Minibinder variants against a PD(D/E)XK endonuclease domain-containing protein

The binder covers a patch of β-strands and adjoining loops on the target, a PD(D/E)XK endonuclease domain-containing protein. It is a helical minibinder of 77 residues. All structures and binding effects here are computed, not measured.

Target sequence: MQLKLVDYSELNSRQKENYNFQKVSAVLADYGFVTLRLTDDWQGADFIAQHIDGERFLKVQLKGRLTFCKKYVGKDLYIAFYETGEWYLLPHDEVLAMVIESSTMADSKSWAEVGEYSFSRLSKNMKILLQPYRIYPNSEAATANNAIEPTLVPRAAHG

Starting binder: QLPPLSSGASRYQYLEAFRILARLAESGEMTADEAERIFEQRLAELAEAARRSGGGDDDSAFDADEDLAFFRRLRRR

In silico complex, binder last:
């Protein structure tokens, strides 16, 4: 049997969305969550993650990069995104407050006029700030006492 | 009545959707109307996906009408 890794950059937008949902769902499974993808915008969520204990759940927005939106404020939403080999899962409002205090996003046209701000990449300081919100697949967590230093997972496709 | 689900993956997705939505509706985190609507949409997607994959005849199909009745009963609470 010959399987080849896919090159993410060759996926179209819909394929990327499905790919990312499958990937984040697999990571969340290691944390005891099952996921339900929503086609209807219930309380702003792209998907629900419910813990196997049946009590804990998360309303999650799945983004291609760290993104804050004014319309998400007060909705108890989490943002999930992937950056340079790392998955993050963070509470939107709490982290928004931290980032507003440590950046110029509040003064940007996109935030002030559009109500949305995306980070094209995370700076070194931003990665330090967001480090507590990293999530890891079980294989990466097993290589460190502190689950915040994951082993690089093969993701790059070779054409 | 919904067409039968034709694969184990479709059955798993049906059960997980019902369990998640039922729990949220019971706890009050989601209204019964919202849960029923989302469940109906998910069932329609699963049924369409099963049809496109050439789903076979399967007598083990879930009775979605009975499961939808669950959400209607919660509406009175």
């Amino acid at each position: 049997m010959q399987l080849k890794l896919v090159d993410y950059s060759e996926l179209n937008s819909r394929q990327k969305e499905n790919y990312n949902f499958q990937k984040v769902s697999a990571v969340l499974a290691d944390y005891g969550f099952v996921t339900l993808r929503l086609t209807d915008d219930w309380q702003g969520a792209d998907f629900i993650a419910q813990h196997i204990d049946g009590e804990r759940f998360l309303k999650v927005q799945l983004k291609g990069r760290l993104t804050f939106c004014k319309k998400y404020v007060g909705k108890d939403l989490y943002i999930a995104f992937y950056e340079t080999g790392e998955w993050y899962l963070l509470p939107h409002d709490e982290v928004l407050a931290m980032v507003i205090e440590s950046s110029t996003m509040a003064d940007s046209k996109s935030w002030a006029e559009v109500g949305e701000y995306s980070f094209s990449r995370l700076s070194k300081n931003m990665k330090i700030l967001l480090q507590p919100y990293r999530i890891y697949p079980n294989s990466e967590a097993a290589t460190a006492n502190n689950a915040i230093e994951p082993t690089l997972v093969p993701r790059a496709a070779h054409g | 009545q919904l067409p039968p689900l034709s694969s184990g993956a479709s059955r798993y997705q049906y059960l997980e959707a019902f369990r998640i939505l039922a729990r949220l509706a019971e706890s009050g985190e989601m209204t019964a109307d919202e849960a029923e609507r989302i469940f109906e949409q998910r069932l329609a997607e699963l049924a369409e996906a099963a049809r496109r994959s050439g789903g076979g005849d399967d007598d083990s199909a879930f009775d979605a009408d009975e499961d939808l009745a669950f959400f209607r009963r919660l509406r009175r609470r």

Swaps are always in the binder. Each variant is built on and compared with the template, the best design up to that point.

The predicted effect of I20->N/E29->R on binding is a large reduction. In the template, I20 on helix 1 rests against the target's V34, L36 and Q50, and E29, in the following loop, lies against the target's F57. The variant has no reliable docked position. A polar asparagine may suit the largely nonpolar strand surface poorly, but the charge reversal at 29 could also contribute.

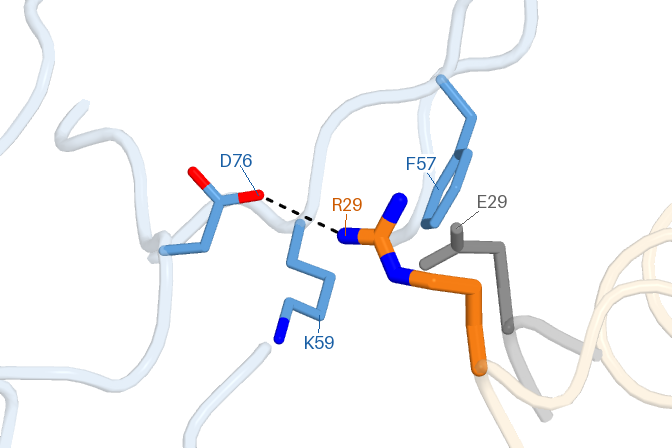
E29->R near the target's F57, K59 and D76, with the old side chain gray, the new one orange and target residues blue. Dashes in these pictures mark polar contacts in a single prediction; a bond that most other predictions lack is treated as absent in the text.

L21->K sharply weakens predicted binding. L21 on helix 1 sits against the target's L36, and with lysine there the binder cannot be placed with confidence. As the only swap, it shows that this position matters, probably because a charged side chain replaces a snug leucine pairing.

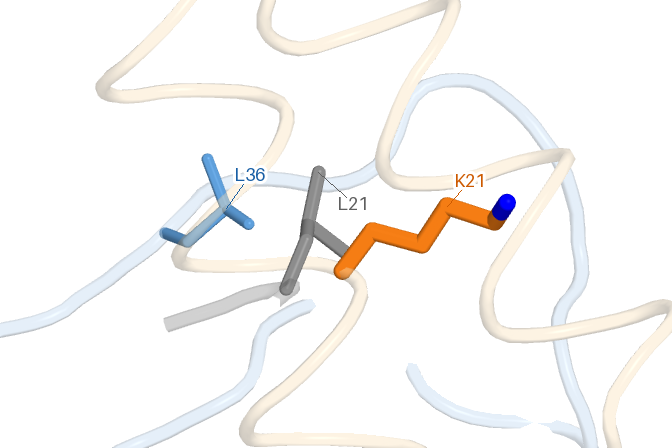
L21->K beside the target's L36, laid onto the template's pose.

The affinity predicted for I20->V/L21->R falls far short of the template's. Both original residues cover the target's L36, and the variant's pose is uncertain. Valine shortens one nonpolar side chain while arginine puts a charge on the other. The result resembles that of lysine at 21, so it says little about valine itself.

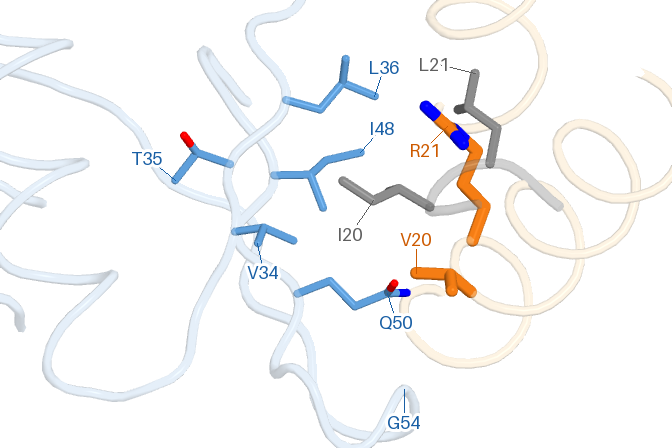
I20->V/L21->R with the target's V34, L36, I48 and Q50, laid onto the template's pose.

The computed outcome of L24->V is no real change in binding. L24 on helix 1 touches the target's I48 and F57; valine keeps both and also meets W42. The binder's I20, S27 and E29 gain contacts, while its E45 loses one with the target's T39. The interface appears to settle around a smaller side chain, and the template is kept.

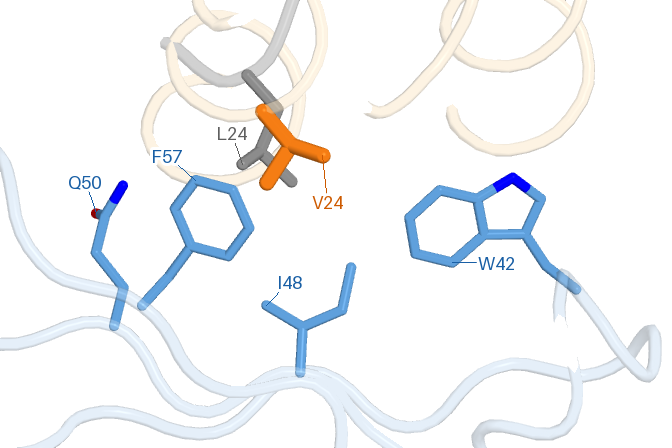
L24->V among the target's W42, I48, Q50 and F57.

Swap in Q41->R/E45->T and the binder is expected to bind much like the template. On helix 2, Q41 only grazes the target's T39 and D40, whereas arginine forms a salt bridge with D40. Threonine at 45 gives up the glutamate's hydrogen bond and packing with T39. The gain and loss may cancel, or both may be minor, and neither swap is retained.

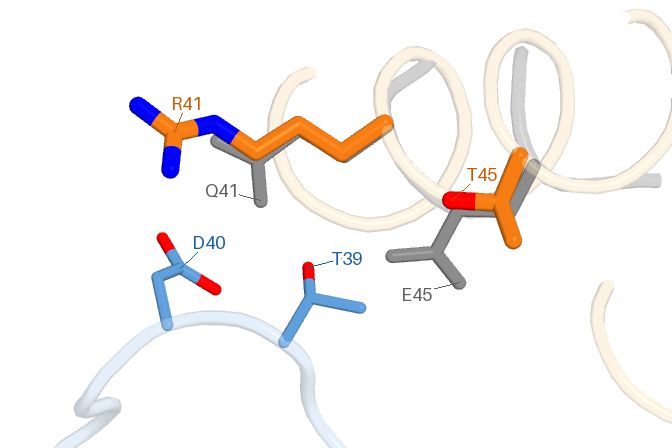
Q41->R/E45->T next to the target's T39 and D40.

R23->H/L24->I/I38->W amounts to a major predicted setback. R23 on helix 1 lies along the target's Q50 and G54, hydrogen bonds to the G54 backbone and forms a salt bridge with E55. I38 on helix 2 leans on the target's W42. No dependable pose remains. Histidine lacks arginine's reach and steady charge, and tryptophan may crowd W42, but neither can be separated from the swap at 24.

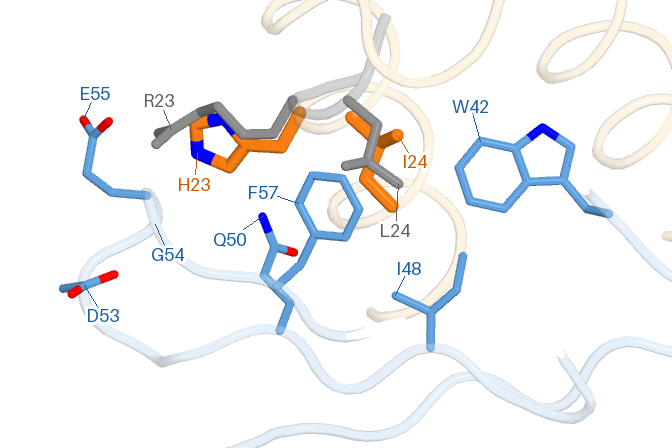
R23->H/L24->I with the target's I48, Q50, G54, E55 and F57.

The modelled effect of L21->I/E34->K/E45->K is a steep drop in binding. On helix 2, E34 and E45 hydrogen bond to the target's W42 and T39, respectively, and the variant has no trustworthy placement. Lysine cannot accept a hydrogen bond from the tryptophan's ring NH, and isoleucine changes the shape presented to the target's L36. Either could matter, as could the charge reversal at 45.

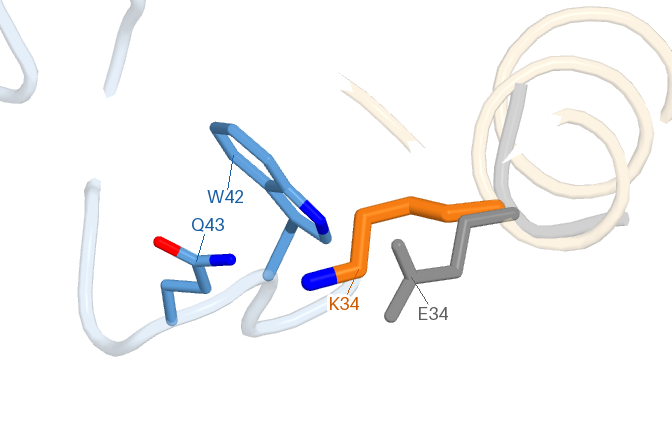
E34->K near the target's W42 and Q43, laid onto the template's pose.

R19->N/L21->F is predicted to weaken binding greatly. R19 on helix 1 only brushes the target's Q50, so L21 on the target's L36 is the more substantial contact at stake. The docking again becomes uncertain. Phenylalanine is nonpolar, which suggests that position 21 needs the right shape too, although asparagine may also destabilize the helix.

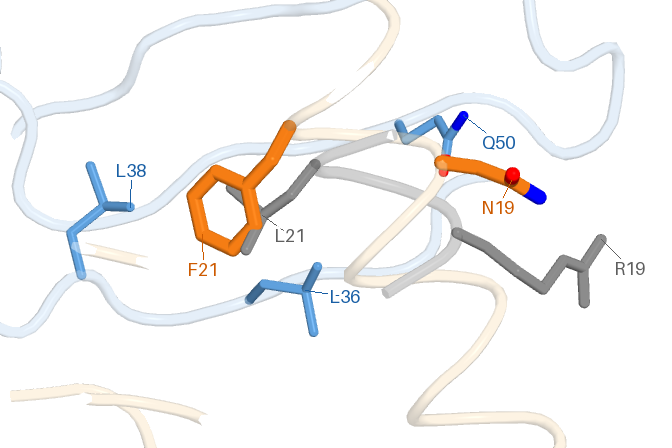
R19->N/L21->F beside the target's L36, L38 and Q50.

The expected affinity with R23->K/E34->Q trails that of the template. Both swaps are conservative, yet no clear pose emerges. Lysine keeps the charge that pairs with the target's E55 but lacks arginine's broad hydrogen-bonding head, and glutamine removes the charge facing the target's W42. At least one of these details seems to count.

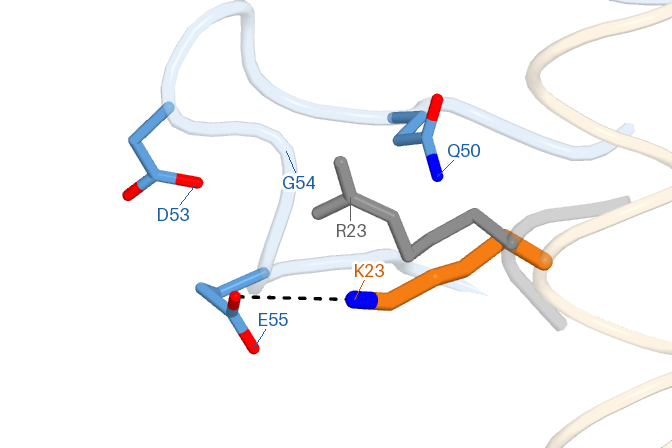
R23->K near the target's Q50, D53, G54 and E55.

The outcome of R19->Q/R42->Y/E45->M is essentially unchanged predicted binding. Glutamine at 19 stays marginal to the target's Q50. Tyrosine at 42, on helix 2, settles against the target's L36, which arginine hardly reaches. Methionine at 45 touches the target's T39 without a hydrogen bond, and the binder's R23 loses its bond to the target's G54 backbone. Extra packing may offset the lost polar contacts, and the template stays.

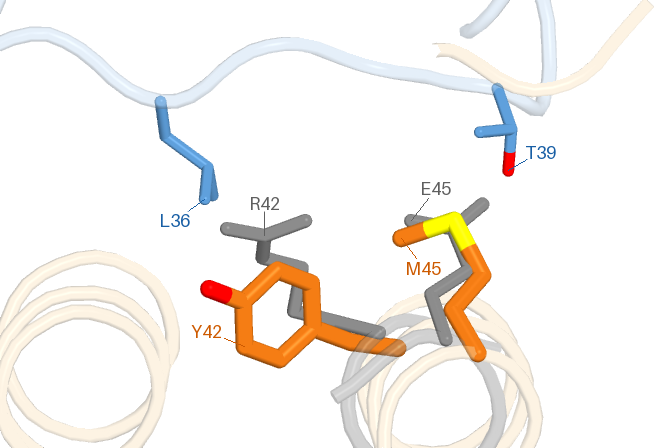
R42->Y/E45->M against the target's L36 and T39.

Swap in E29->N/R42->Q and the result is a stronger predicted binder. Asparagine at 29 keeps the contact with the target's F57. Glutamine at 42 comes up against the target's L36 and hydrogen bonds to the backbone of the target's R37. That bond is a plausible source of the gain, though the swaps are not tested apart. This variant becomes the template.

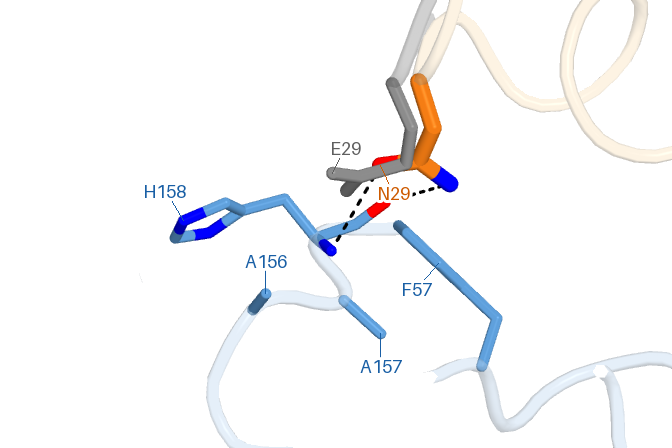
E29->N with the target's F57 and residues A156 to H158.

In the prediction, A17->Y/R23->V/L24->I is a severe setback. A17 on helix 1 sits just at the edge of the target's L36, and the variant cannot be docked convincingly. Tyrosine may be too large there, valine cannot make arginine's polar contacts with the target's G54 and E55, and β-branched residues at both 23 and 24 may weaken the helix.

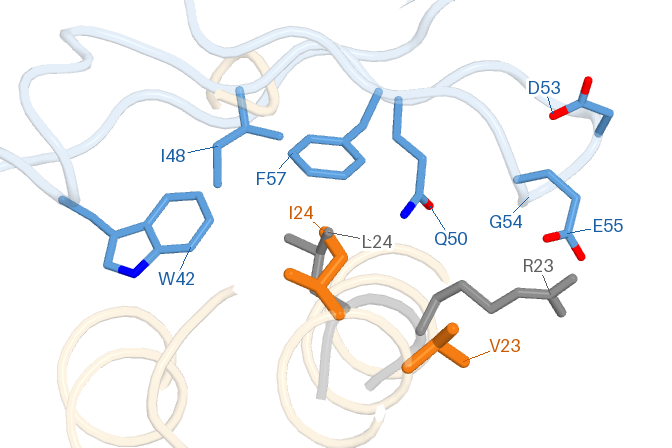
R23->V/L24->I with the target's I48, Q50, G54, E55 and F57, laid onto the template's pose.

The predicted effect of L24->G/E34->D/L68->F is an improvement. Glycine gives up the leucine's packing with the target's I48 and F57, while aspartate keeps both the hydrogen bond and the packing with W42. Position 68 on helix 3 has no lasting target contact before or after.

Elsewhere, the binder's I20 backbone gains a hydrogen bond to the target's Q50, its M30 reaches the target's F57, and its R23 leaves the target's G54. Removing the side chain at 24 may let helix 1 sit closer, but no swap can be credited alone. All three enter the template.

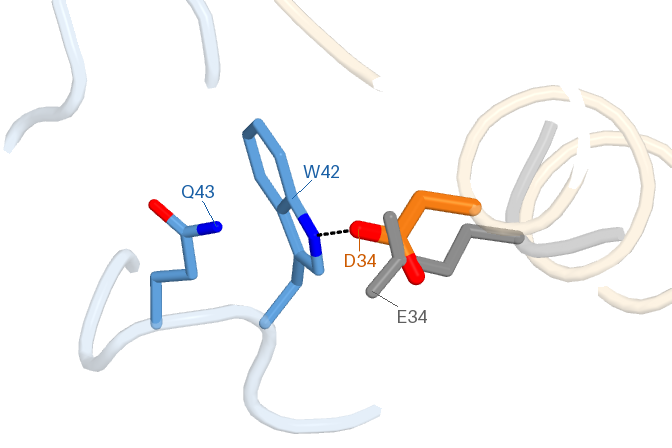
E34->D beside the target's W42 and Q43.

E16->K/E45->H strengthens binding in the model. E16 on helix 1 only skims the target's V34, whereas lysine donates a hydrogen bond to the backbone of the target's T35. Histidine at 45 keeps the contact with the target's T39, and the binder's I38 loses one with the target's L38. The new backbone bond is the likelier explanation, although both swaps also remove negative charge. Both are carried forward.

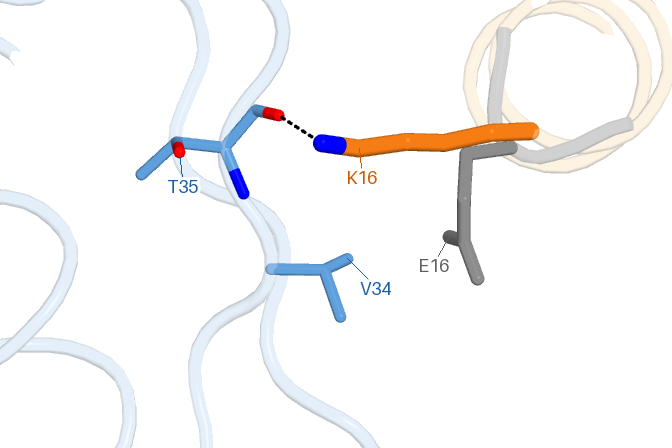
E16->K next to the target's V34 and T35.

The computed affinity with N29->W exceeds that of the template. Asparagine touches only the target's F57, but the broad tryptophan ring spreads across W42, I48, F57, L58 and K59. The binder's R23 regains its salt bridge with the target's E55 and meets F57, while leaving Q50. The binder's I20 loses the target's V34 and its bond to Q50.

This lone swap accounts for the gain, probably by burying a largely aromatic and aliphatic patch. W29 joins the template.

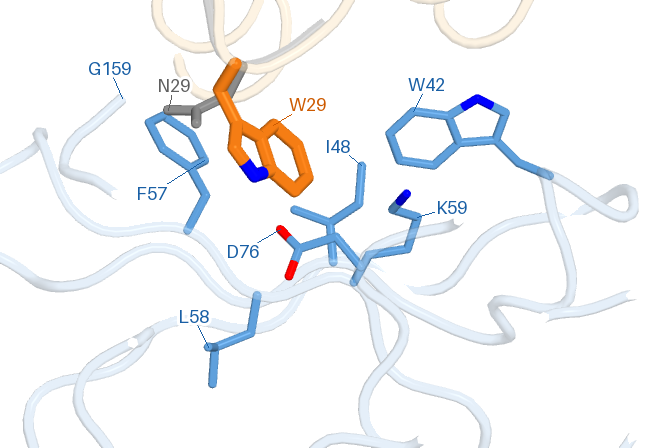
N29->W among the target's W42, I48, F57, L58 and K59.

The predicted outcome of A17->E/R23->P is a heavy loss of binding. A17 now rests on the target's L36, and R23 engages the target's E55 and F57. The variant has no settled pose. Proline removes the salt bridge and tends to break helices, while glutamate brings a charge up against a leucine, so either could be responsible.

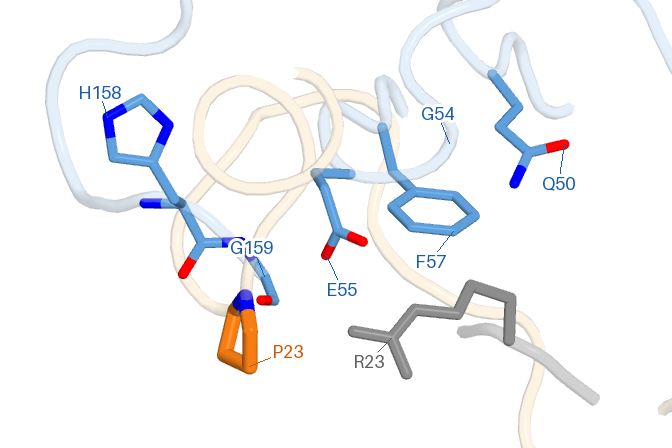
R23->P near the target's Q50, G54, E55 and F57, laid onto the template's pose.

Swap in R37->Y/Q42->L and the binder is expected to bind more weakly. The binder's R37 on helix 2 has only a glancing contact with the target's W42, and tyrosine gains a hydrogen bond to D40. Leucine at 42, however, cannot bond to the backbone of the target's R37 and scarcely reaches L36 or T39. The binder's Q41 also leaves the target's D40. This fits a useful role for the glutamine's backbone bond at 42.

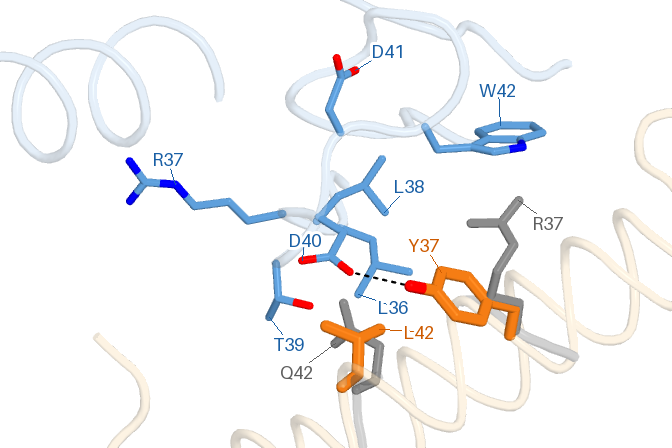
R37->Y/Q42->L along the target's L36 to W42.

I20->L/D34->M is a large setback for predicted binding. Leucine keeps the target's L36 and Q50 and adds I48 and F57. Methionine still touches the target's W42 but loses the hydrogen bond. The binder's I38 and Q41 gain contacts, while its A17 comes off the target's L36. The lost bond to W42 is a reasonable suspect, but the contacts do not readily explain so large a drop.

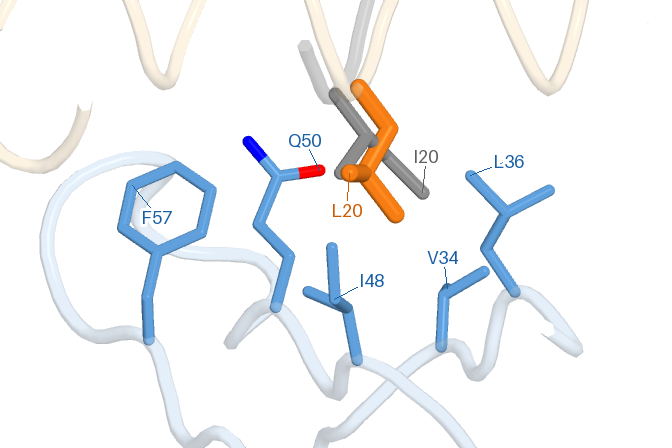
I20->L among the target's V34, L36, I48, Q50 and F57.

The modelled effect of Y12->R/W29->N/A64->V on binding is a reduction. Positions 12 on helix 1 and 64 on helix 3 make no consistent target contact in either form. Asparagine shrinks the footprint of position 29 back to the target's F57, and the binder's R23 loses the target's E55 and F57. The binder's I20 and M30 recover earlier contacts, apparently without compensating. This agrees with the gain from tryptophan alone, and the template stands.

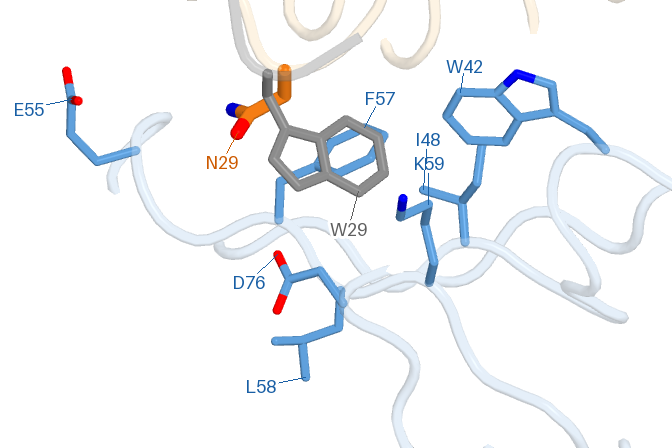
W29->N with the target's W42, I48, F57, L58 and K59.

The best design overall is the template carrying E16->K/L24->G/E29->W/E34->D/R42->Q/E45->H/L68->F. It is predicted to bind far better than the starting binder, with a confidently modelled interface.

Final binder: QLPPLSSGASRYQYLKAFRILARGAESGWMTADDAERIFEQQLAHLAEAARRSGGGDDDSAFDADEDFAFFRRLRRR

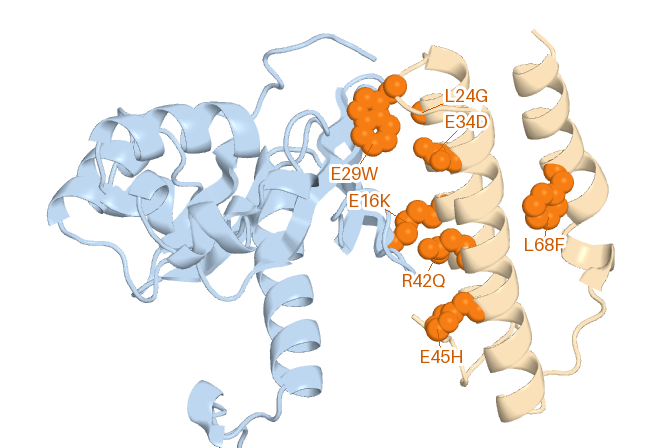
The final complex, with the target pale blue, the binder pale orange and side chains that differ from the start as orange spheres.

The predictions favor a binder that covers two nonpolar areas of this target. Around the target's L36, they favor the binder's small A17, I20 and especially L21. Over the target's W42, I48 and F57, they favor tryptophan at binder position 29, with M30 and I38 also resting on W42. Position 24 can be small, and position 45, at the target's T39, tolerates several kinds of side chain.

Around that packing, the favored designs place an acid at 34 to hydrogen bond with the target's W42, arginine at 23 to pair with the target's E55, and lysine at 16 and glutamine at 42 to bond with the backbone of the target's T35 and R37. These preferences come from combined swaps, so they are less certain than those for L21 and W29. The predictions argue against charge or bulk at 17 and 21, replacing I20 or R23, and giving up the hydrogen bond at 34 or the glutamine's backbone bond at 42 for a purely nonpolar side chain.